User: The target is a methylamine utilization protein from Sphaerotilaceae, possibly a single domain of it.

Target sequence: MLATLAVLSAPLVHAAVWTVQVRDAGGAPVPDAVVAVELKGQPSKAAAGTAATMGQRDRQFQPQLLIVQTGTAVNFPNFDTVRHHVYSFSPTKRFELKLYAGTPVEPVVFDKAGVAQLGCNIHDRMSAHIVVVDTPLFGRADAQGEVRLDLPPGDHRVRLWAPRLGNAAPTAQPLTVAAGAPGVLKVELRD

Starting minibinder: GPSSFVEATYFYVKEYFANGGKGQKYYVKKIKEWKAKNDPELSELDEDSIEFMFNMAKKEYLAEQ

Computed backbone of the complex, before any changes:
């Protein structure tokens, strides 16, 4: 009796668009949560020449929350009629742009993962966050605490942050993505 | 000494905590004096702006501890 050796080929692992819901410990959605997913063997730095913009208009940073990958160069154009002094004391990137109008000649490169809290000396409440990720996938949750991500099946790690955490580093937890039809993945923002 | 306004501010935040985390106005005044001496084009930043900056630096210092 000859047993037929079936050559089992692994199915191609396909990413699919999943909805990640970020909830707090009480089950409430967390708007503006940052979700960053580690994927094994995937590039985690920005492509060379990647740039982003955090402008200043109407005496506010725009956007007030920016997510960039490590290596991104960020420009800080000042669209207001007064000069601004932009600064960060965060270990991720400590810098200042002294009183300026228009766009500074040199962008600021964010090459260290973490959260930079930025301030400006012109307004008593003007602040912003730049979340620097070293992960290949990331997104910002909407008003319902939801972000759509193209996730392959597998056991991943996810890092979470939200503005209420201020300059605290994102926290990591497991994220298991099942094979098959995509759906909803619930994650909890801790602390 | 400190090479920039940001570094001077952070230096005085460290001194503030080293001396018990009291008397914030004294350290804000020291920062204002440092700025007037070392970066006079910024000397017109008002004290409320310097105190806001000091408070942001305090948050970062505490997060690093």
């Amino acid at each position: 009796m000859l047993a037929t050796l079936a050559v089992l080929s692994a199915p191609l692992v396909h990413a699919a668009v999943w909805t990640v819901q970020v909830r707090d410990a009480g089950g409430a959605p967390v708007p503006d949560a940052v979700v960053a997913v580690e994927l094994k063997g995937q590039p985690s730095k920005a492509a060379a020449g990647t740039a982003a913009t955090m402008g200043q208009r109407d005496r506010q940073f725009q956007p007030q929350l920016l997510i960039v990958q490590t290596g991104t160069a960020v420009n800080f154009p000042n669209f207001d009629t007064v000069r601004h002094h932009v600064y960060s004391f965060s270990p991720t990137k400590r810098f200042e742009l002294k009183l300026y109008a228009g766009t500074p000649v040199e962008p600021v490169v964010f090459d260290k993962a973490g959260v930079a809290q930025l301030g400006c000396n012109i307004h008593d409440r003007m602040s912003a966050h730049i979340v620097v990720v070293d992960t290949p996938l990331f997104g910002r949750a909407d008003a319902q605490g939801e972000v759509r991500l193209d996730l392959p099946p597998g056991d991943h790690r996810v890092r979470l942050w939200a503005p209420r955490l201020g300059n605290a580093a994102p926290t990591a937890q497991p994220l298991t993505v099942a094979a098959g039809a995509p759906g909803v993945l619930k994650v909890e923002l801790r602390d | 000494g400190p090479s920039s306004f940001v570094e001077a501010t952070y230096f005085y935040v460290k001194e503030y905590f080293a001396n018990g985390g009291k008397g914030q106005k004294y350290y804000v005044k020291k920062i204002k004096e440092w700025k007037a001496k070392n970066d006079p084009e910024l000397s017109e930043l008002d004290e409320d702006s310097i105190e806001f900056m000091f408070n942001m630096a305090k948050k970062e210092y505490l997060a690093e501890q």

Where is the site?

Reply: It spans target strands and loops, including His85, Tyr87, Phe89 and the charged Arg94, Glu96 and Lys98. The binder meets it with helix 1, helix 3 and a loop. Below, residues numbered up to 65 are the binder's, and higher ones are the target's. All structures and binding effects here are computed, not measured.

User: What does V6S+A63S do?

Reply: Val6 in helix 1 rests against Phe89 and Glu96, while Ala63 in helix 3 grazes Asn167. Computed binding goes down. Ser6 hydrogen-bonds to Glu96 and Ser63 to Asn167, but those bonds may not repay the loss of nonpolar surface beside Phe89.

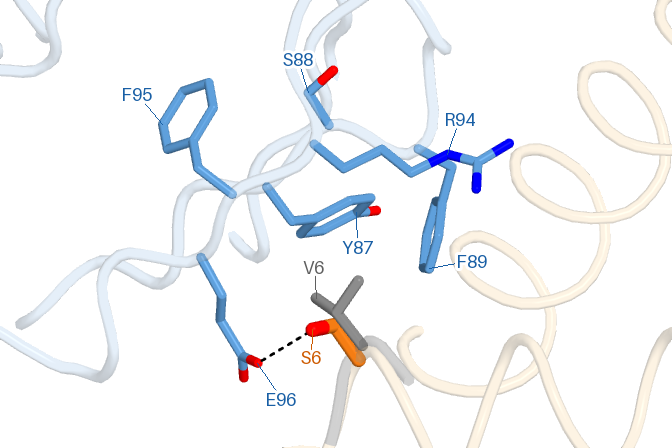
V6S near Phe89 and Glu96, with the old side chain gray, the new one orange and target residues blue. These views use one predicted model apiece and draw its polar contacts as dashes; the discussion ignores those that don't recur across predictions.

User: And F5L+E64Q?

Reply: Phe5 touches His85 and has a backbone hydrogen bond to Glu96; Glu64 touches Pro91 and pairs with Arg94. Predicted affinity rises, and this becomes the parent sequence, the base for subsequent trials. Leu5 makes little contact and Gln64 keeps only Pro91, but Val6 takes up a backbone bond to Glu96 and Glu60 reaches Pro91. The helices may settle better.

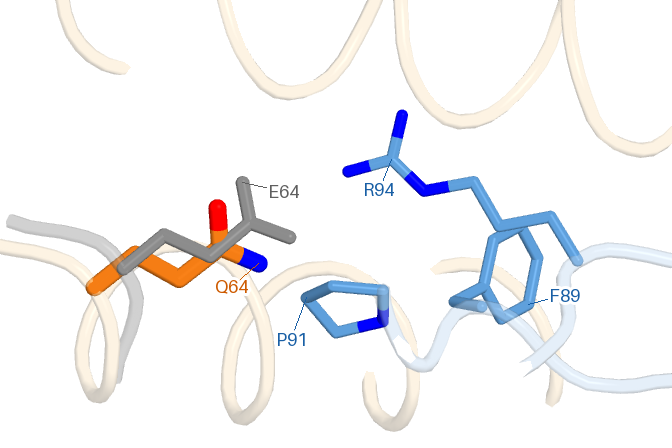
E64Q beside target Pro91 and Arg94.

User: What about V6L+F52H?

Reply: Val6 contacts Phe89 and Glu96, and Phe52 in helix 3 lies against Tyr87 and Arg125. The result is a predicted gain, and both mutations carry forward. Leu6 spans Phe89, Arg94 and Phe95, while His52 hydrogen-bonds to the Asp124 backbone. Either the longer nonpolar reach or the polar ring could be responsible.

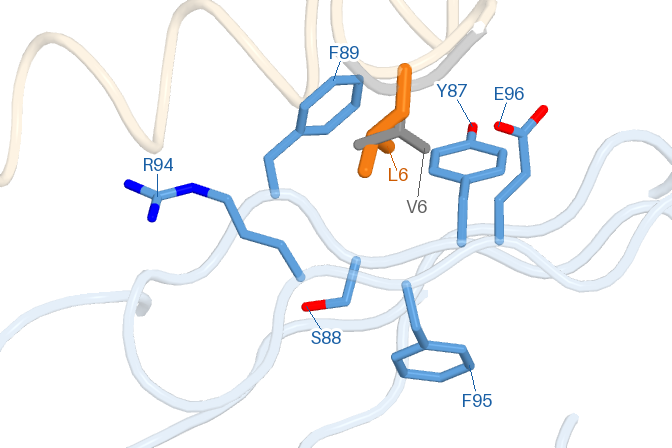
V6L among target Phe89, Arg94, Phe95 and Glu96.

User: How does L5D+E60L fare?

Reply: Leu5 skims His85 and Glu96. Glu60 in helix 3 touches Phe89 and Pro91 and hydrogen-bonds to Ser90 and Asn167. Predicted affinity falls sharply. Leucine cannot make those bonds, and Asp5 brings a negative charge near Glu96, so both probably cost something.

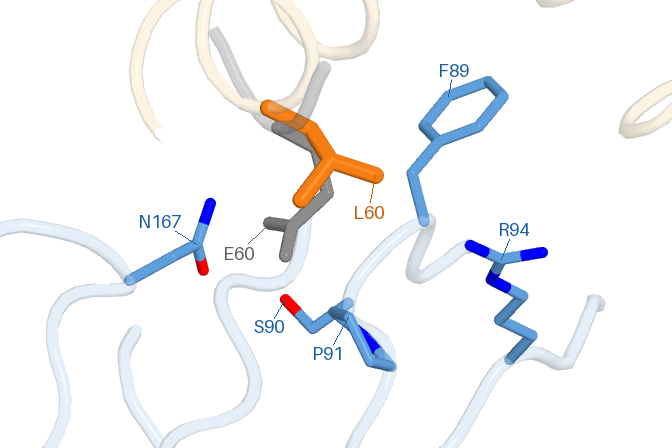
E60L near target Phe89, Ser90 and Asn167.

User: And A57F+E60D?

Reply: Ala57 sits against Phe89, near Glu60's bonds to Ser90 and Asn167. The predicted loss is large. No reliable bound arrangement emerges, so contacts cannot explain it. Phenylalanine might crowd Phe89, and aspartate might be too short for Glu60's partners.

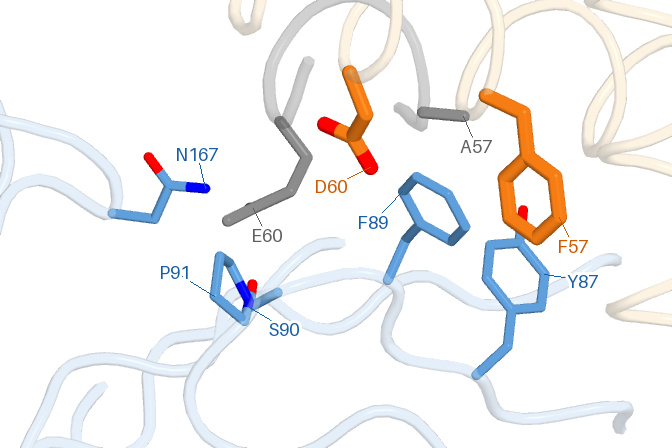
A57F+E60D with target Phe89, Ser90 and Asn167.

User: What happens with L42D+A63P?

Reply: Leu42 in the loop leans on Lys98 and Leu99, and Ala63 brushes Asn167. This is predicted to weaken binding. Neither new residue holds a contact, and the Glu41 salt bridge to Lys98 and His52's hydrogen bond disappear. Lost nonpolar packing may matter, as may proline's tendency to disrupt helices.

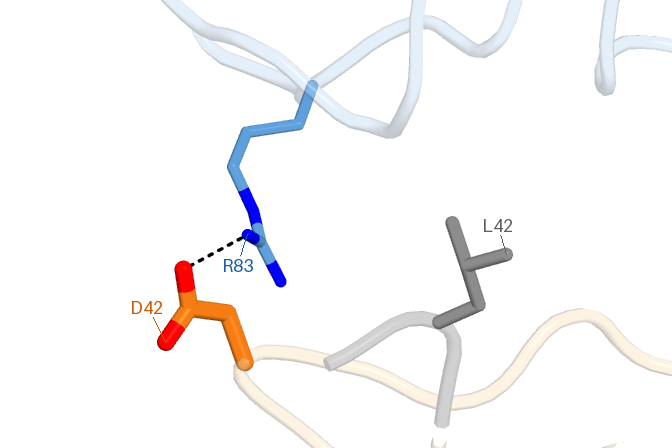
L42D near target Arg83, with the old binder laid onto the new pose.

User: What about T9E+D39W?

Reply: Thr9 in helix 1 touches Phe89, and Asp39 in the loop forms a salt bridge with Lys98. Computed binding goes down steeply, and the binder cannot be placed reliably. Plausibly, a charge is unwelcome at position 9, or Lys98 misses its acidic partner.

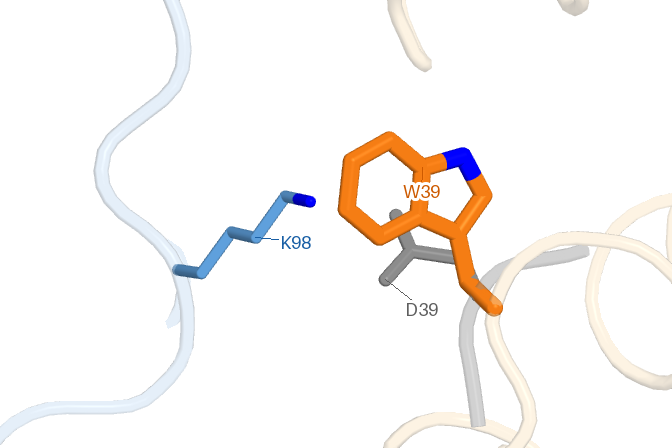
D39W near target Lys98, with the variant laid onto the earlier pose.

User: And E60R+Q64K?

Reply: Glu60 bonds to Ser90 and Asn167, and Gln64 rests on Pro91. The predicted effect is strongly negative. Arg60 still touches Phe89 and Pro91 but makes neither bond, and Lys64 has no lasting contact. Added positive charge near Arg94 may compound the loss.

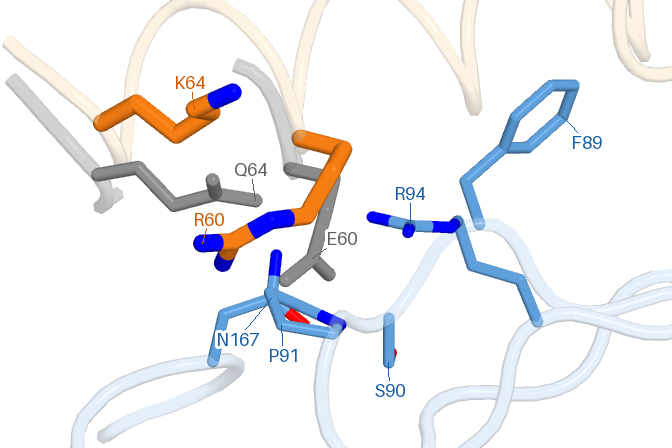
E60R+Q64K with target Ser90, Pro91, Arg94 and Asn167.

User: What does L45S+H52W do?

Reply: Leu45 in the loop contacts His85 and Asn121, while His52 bonds to the Asp124 backbone. There is a large predicted loss. Ser45 no longer holds the target, and Trp52 touches Asp124 and Arg125 without the bond. The bigger ring apparently cannot make up for what is removed.

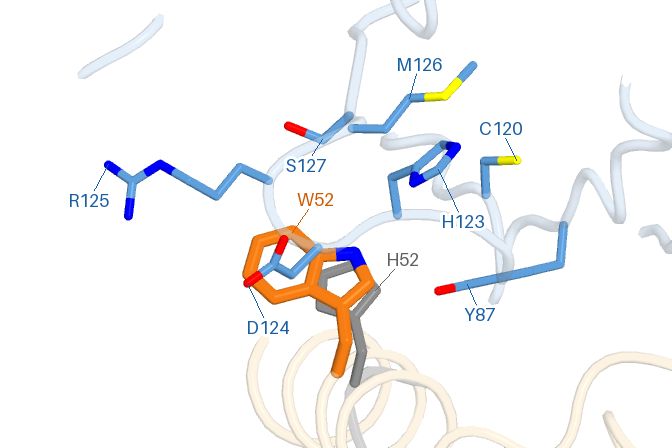
H52W beside target Asp124 and Arg125.

User: How about E41F+S49W?

Reply: Glu41 pairs with Lys98, and Ser49 in helix 3 hydrogen-bonds to the Asn121 backbone. Predicted affinity falls a long way. Both interactions vanish, and although Trp49 meets His85 and Asn121, Leu45 loses those same partners. This suggests that the bulky ring displaces the loop.

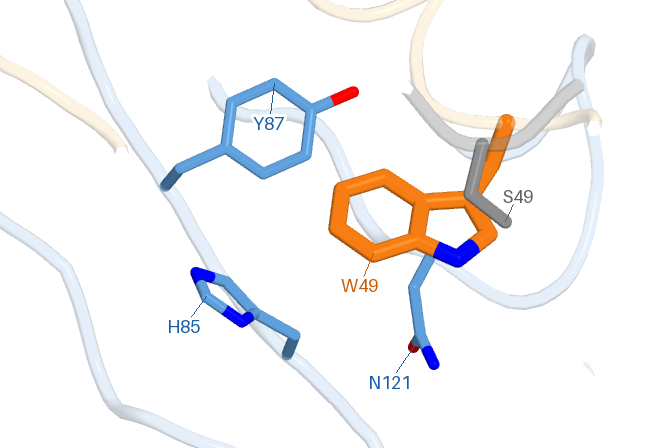
S49W near target His85, Tyr87 and Asn121.

User: And Y10E+D39E?

Reply: Tyr10 in helix 1 lies against Phe89, and Asp39 pairs with Lys98. Computed binding goes up, making this the parent sequence. Glu10 keeps the Phe89 contact and adds a salt bridge to Arg94; Glu39 still pairs with Lys98, though it sits near the like-charged Glu96. The added bridge is a plausible cause, but the trial does not isolate it.

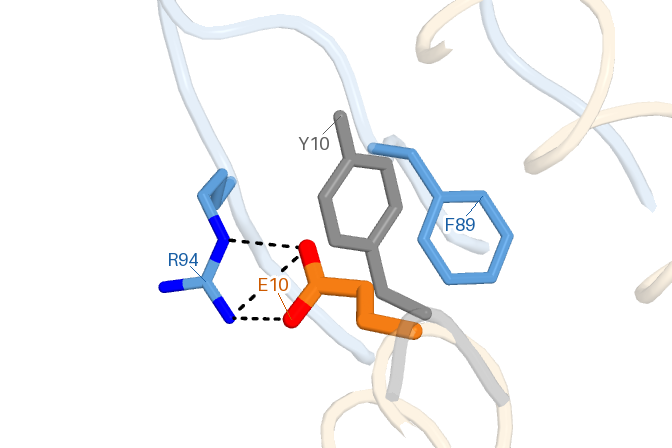
Y10E beside target Phe89 and Arg94.

User: What happens with L5F+H52F?

Reply: Leu5 lightly touches His85 and Glu96, and His52 now simply rests against Asp124. The predicted effect is negative. Phe5 meets His85, which Leu42 leaves, and Phe52 shifts to Arg125 and Met126. The ring at position 5 may compete with the loop.

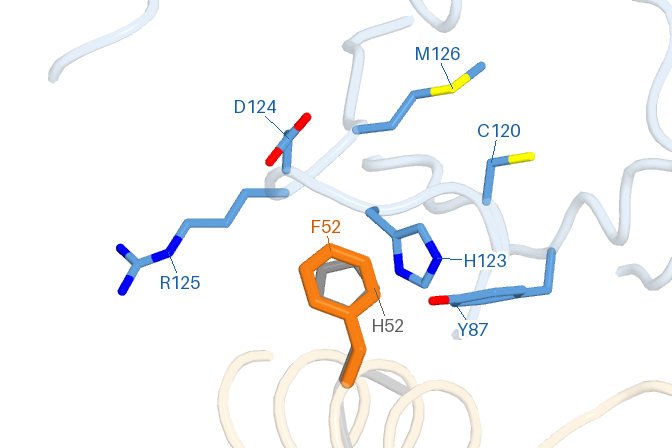
H52F near target Asp124, Arg125 and Met126.

User: What about T9Y+E39D?

Reply: Thr9 contacts Phe89, and Glu39 pairs with Lys98. This is predicted to weaken binding greatly. Both contacts survive, but Leu6 loses its backbone bond to Glu96, and Glu44 loses Arg83 and Leu99. A bulkier Tyr9 or a shorter Asp39 may shift the binder.

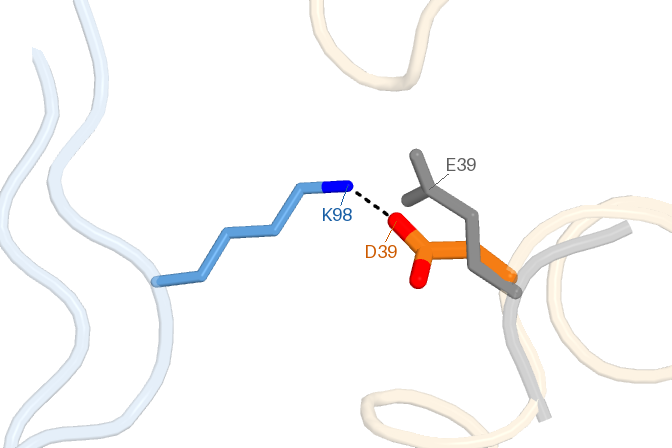
E39D beside target Lys98.

User: And H52N+M53Q?

Reply: His52 touches Asp124, and Met53 lies across Tyr87 and Phe89. Predicted affinity falls. Asn52 hardly reaches the target, while Gln53 keeps both rings and adds a hydrogen bond to Asn121. That aromatic surface may prefer methionine to an amide, which is costly to strip of water.

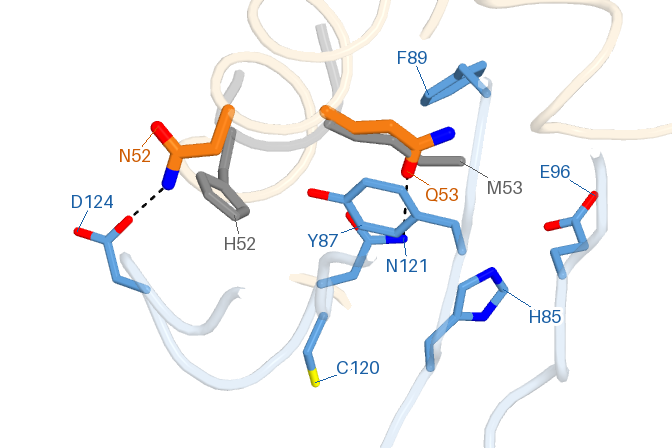
H52N+M53Q with target Tyr87, Phe89, Asn121 and Asp124.

User: How does L6V+K59Q fare?

Reply: Leu6 contacts Phe89 and Arg94, while Lys59 in helix 3 grazes Gln117 and Asn167. The outcome is a predicted loss. Gln59 hydrogen-bonds to both its neighbors, but Val6 no longer reaches Arg94. Leucine's reach may be worth more than the added bonds.

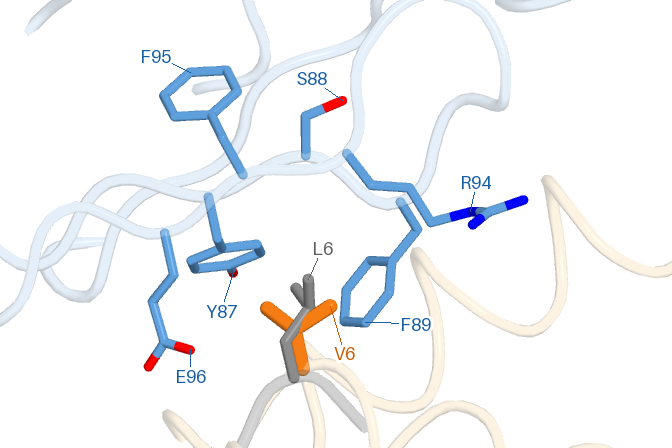
L6V among target Phe89, Arg94 and Glu96.

User: What does S4T+H52F do?

Reply: Ser4, just before helix 1, brushes Glu96, and His52 touches Asp124. Computed binding is essentially unchanged, and the parent sequence stays. Thr4 remains peripheral and Phe52 moves to Arg125. Position 52 seems to accept either ring, which tentatively points to Phe5 as the cost in L5F+H52F.

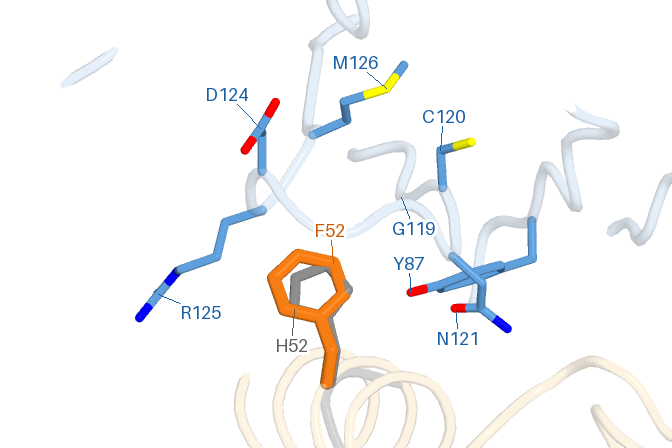
H52F beside target Tyr87, Asp124 and Arg125.

User: And L5K+Q64F?

Reply: Leu5 skims His85 and Glu96, and Gln64 sits on Pro91. Computed binding goes down sharply. Yet Lys5 hydrogen-bonds to His85 and pairs with Glu96, and Phe64 keeps Pro91. Leu45 does lose His85, but the contacts do not explain so large a drop.

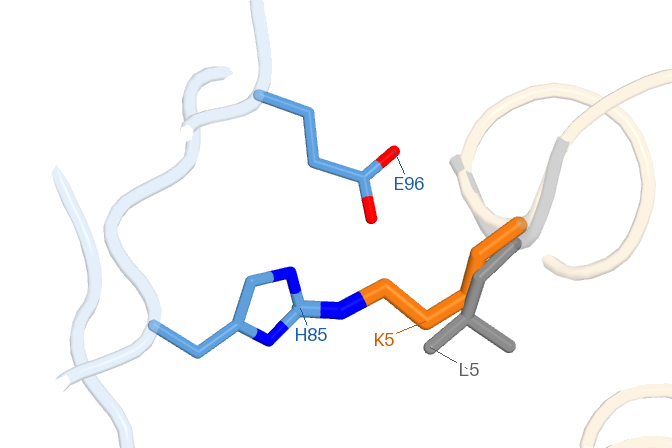
L5K near target His85 and Glu96.

User: What about T9N+E60K?

Reply: Thr9 and Glu60 both touch Phe89, and Glu60 bonds to Ser90 and Asn167. The predicted loss is large. Both new residues contact only Phe89, and Gln64 leaves Pro91. The missing glutamate bonds are again a likely cause, though Asn9 may contribute.

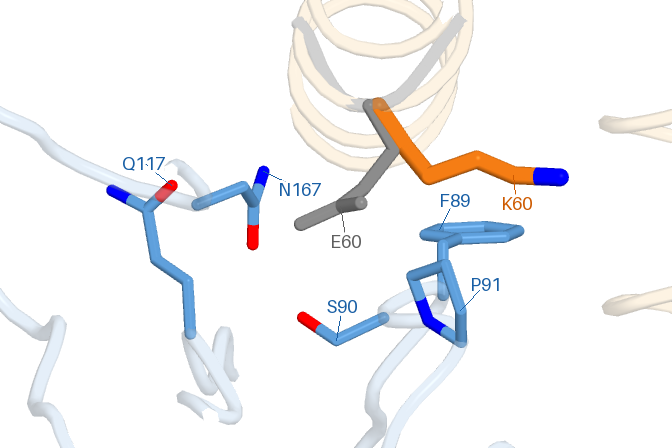
E60K with target Phe89, Ser90 and Asn167.

User: Which design ranks highest overall?

Reply: The one carrying F5L+V6L+Y10E+D39E+F52H+E64Q. Its predicted binding is far stronger than the start's, and its interface is modelled with confidence.

Its sequence: GPSSLLEATEFYVKEYFANGGKGQKYYVKKIKEWKAKNEPELSELDEDSIEHMFNMAKKEYLAQQ

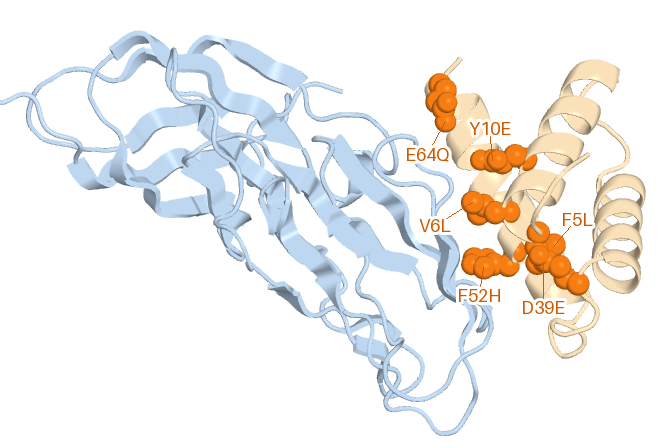
The whole final complex, with the target pale blue, the binder pale orange and side chains that differ from the start as orange spheres.

User: What does this target want from a binder?

Reply: The mutations come in pairs, so preferences at single positions are inferences. The predictions favor surrounding target Phe89 and neighboring Tyr87 with uncharged side chains: Leu6, Met53 and Met56, plus the compact Thr9 and Ala57. They favor glutamate at 60 for bonding to Ser90 and Asn167; every trial replacing it brings a large predicted loss.

Around that core, they favor acids facing the target's basic residues: Glu10 at Arg94, Glu39 at Lys98 and Glu44 at Arg83. Leucines at 42 and 45 cover His85 and Leu99, a small Ser49 bonds to the Asn121 backbone, and position 52 takes histidine or, apparently, phenylalanine.

The predictions disfavor bulky rings at 9, 49 and 57, either charge at 5, and polar replacements for the nonpolar residues at 6, 42, 45 and 53, even where a new hydrogen bond forms.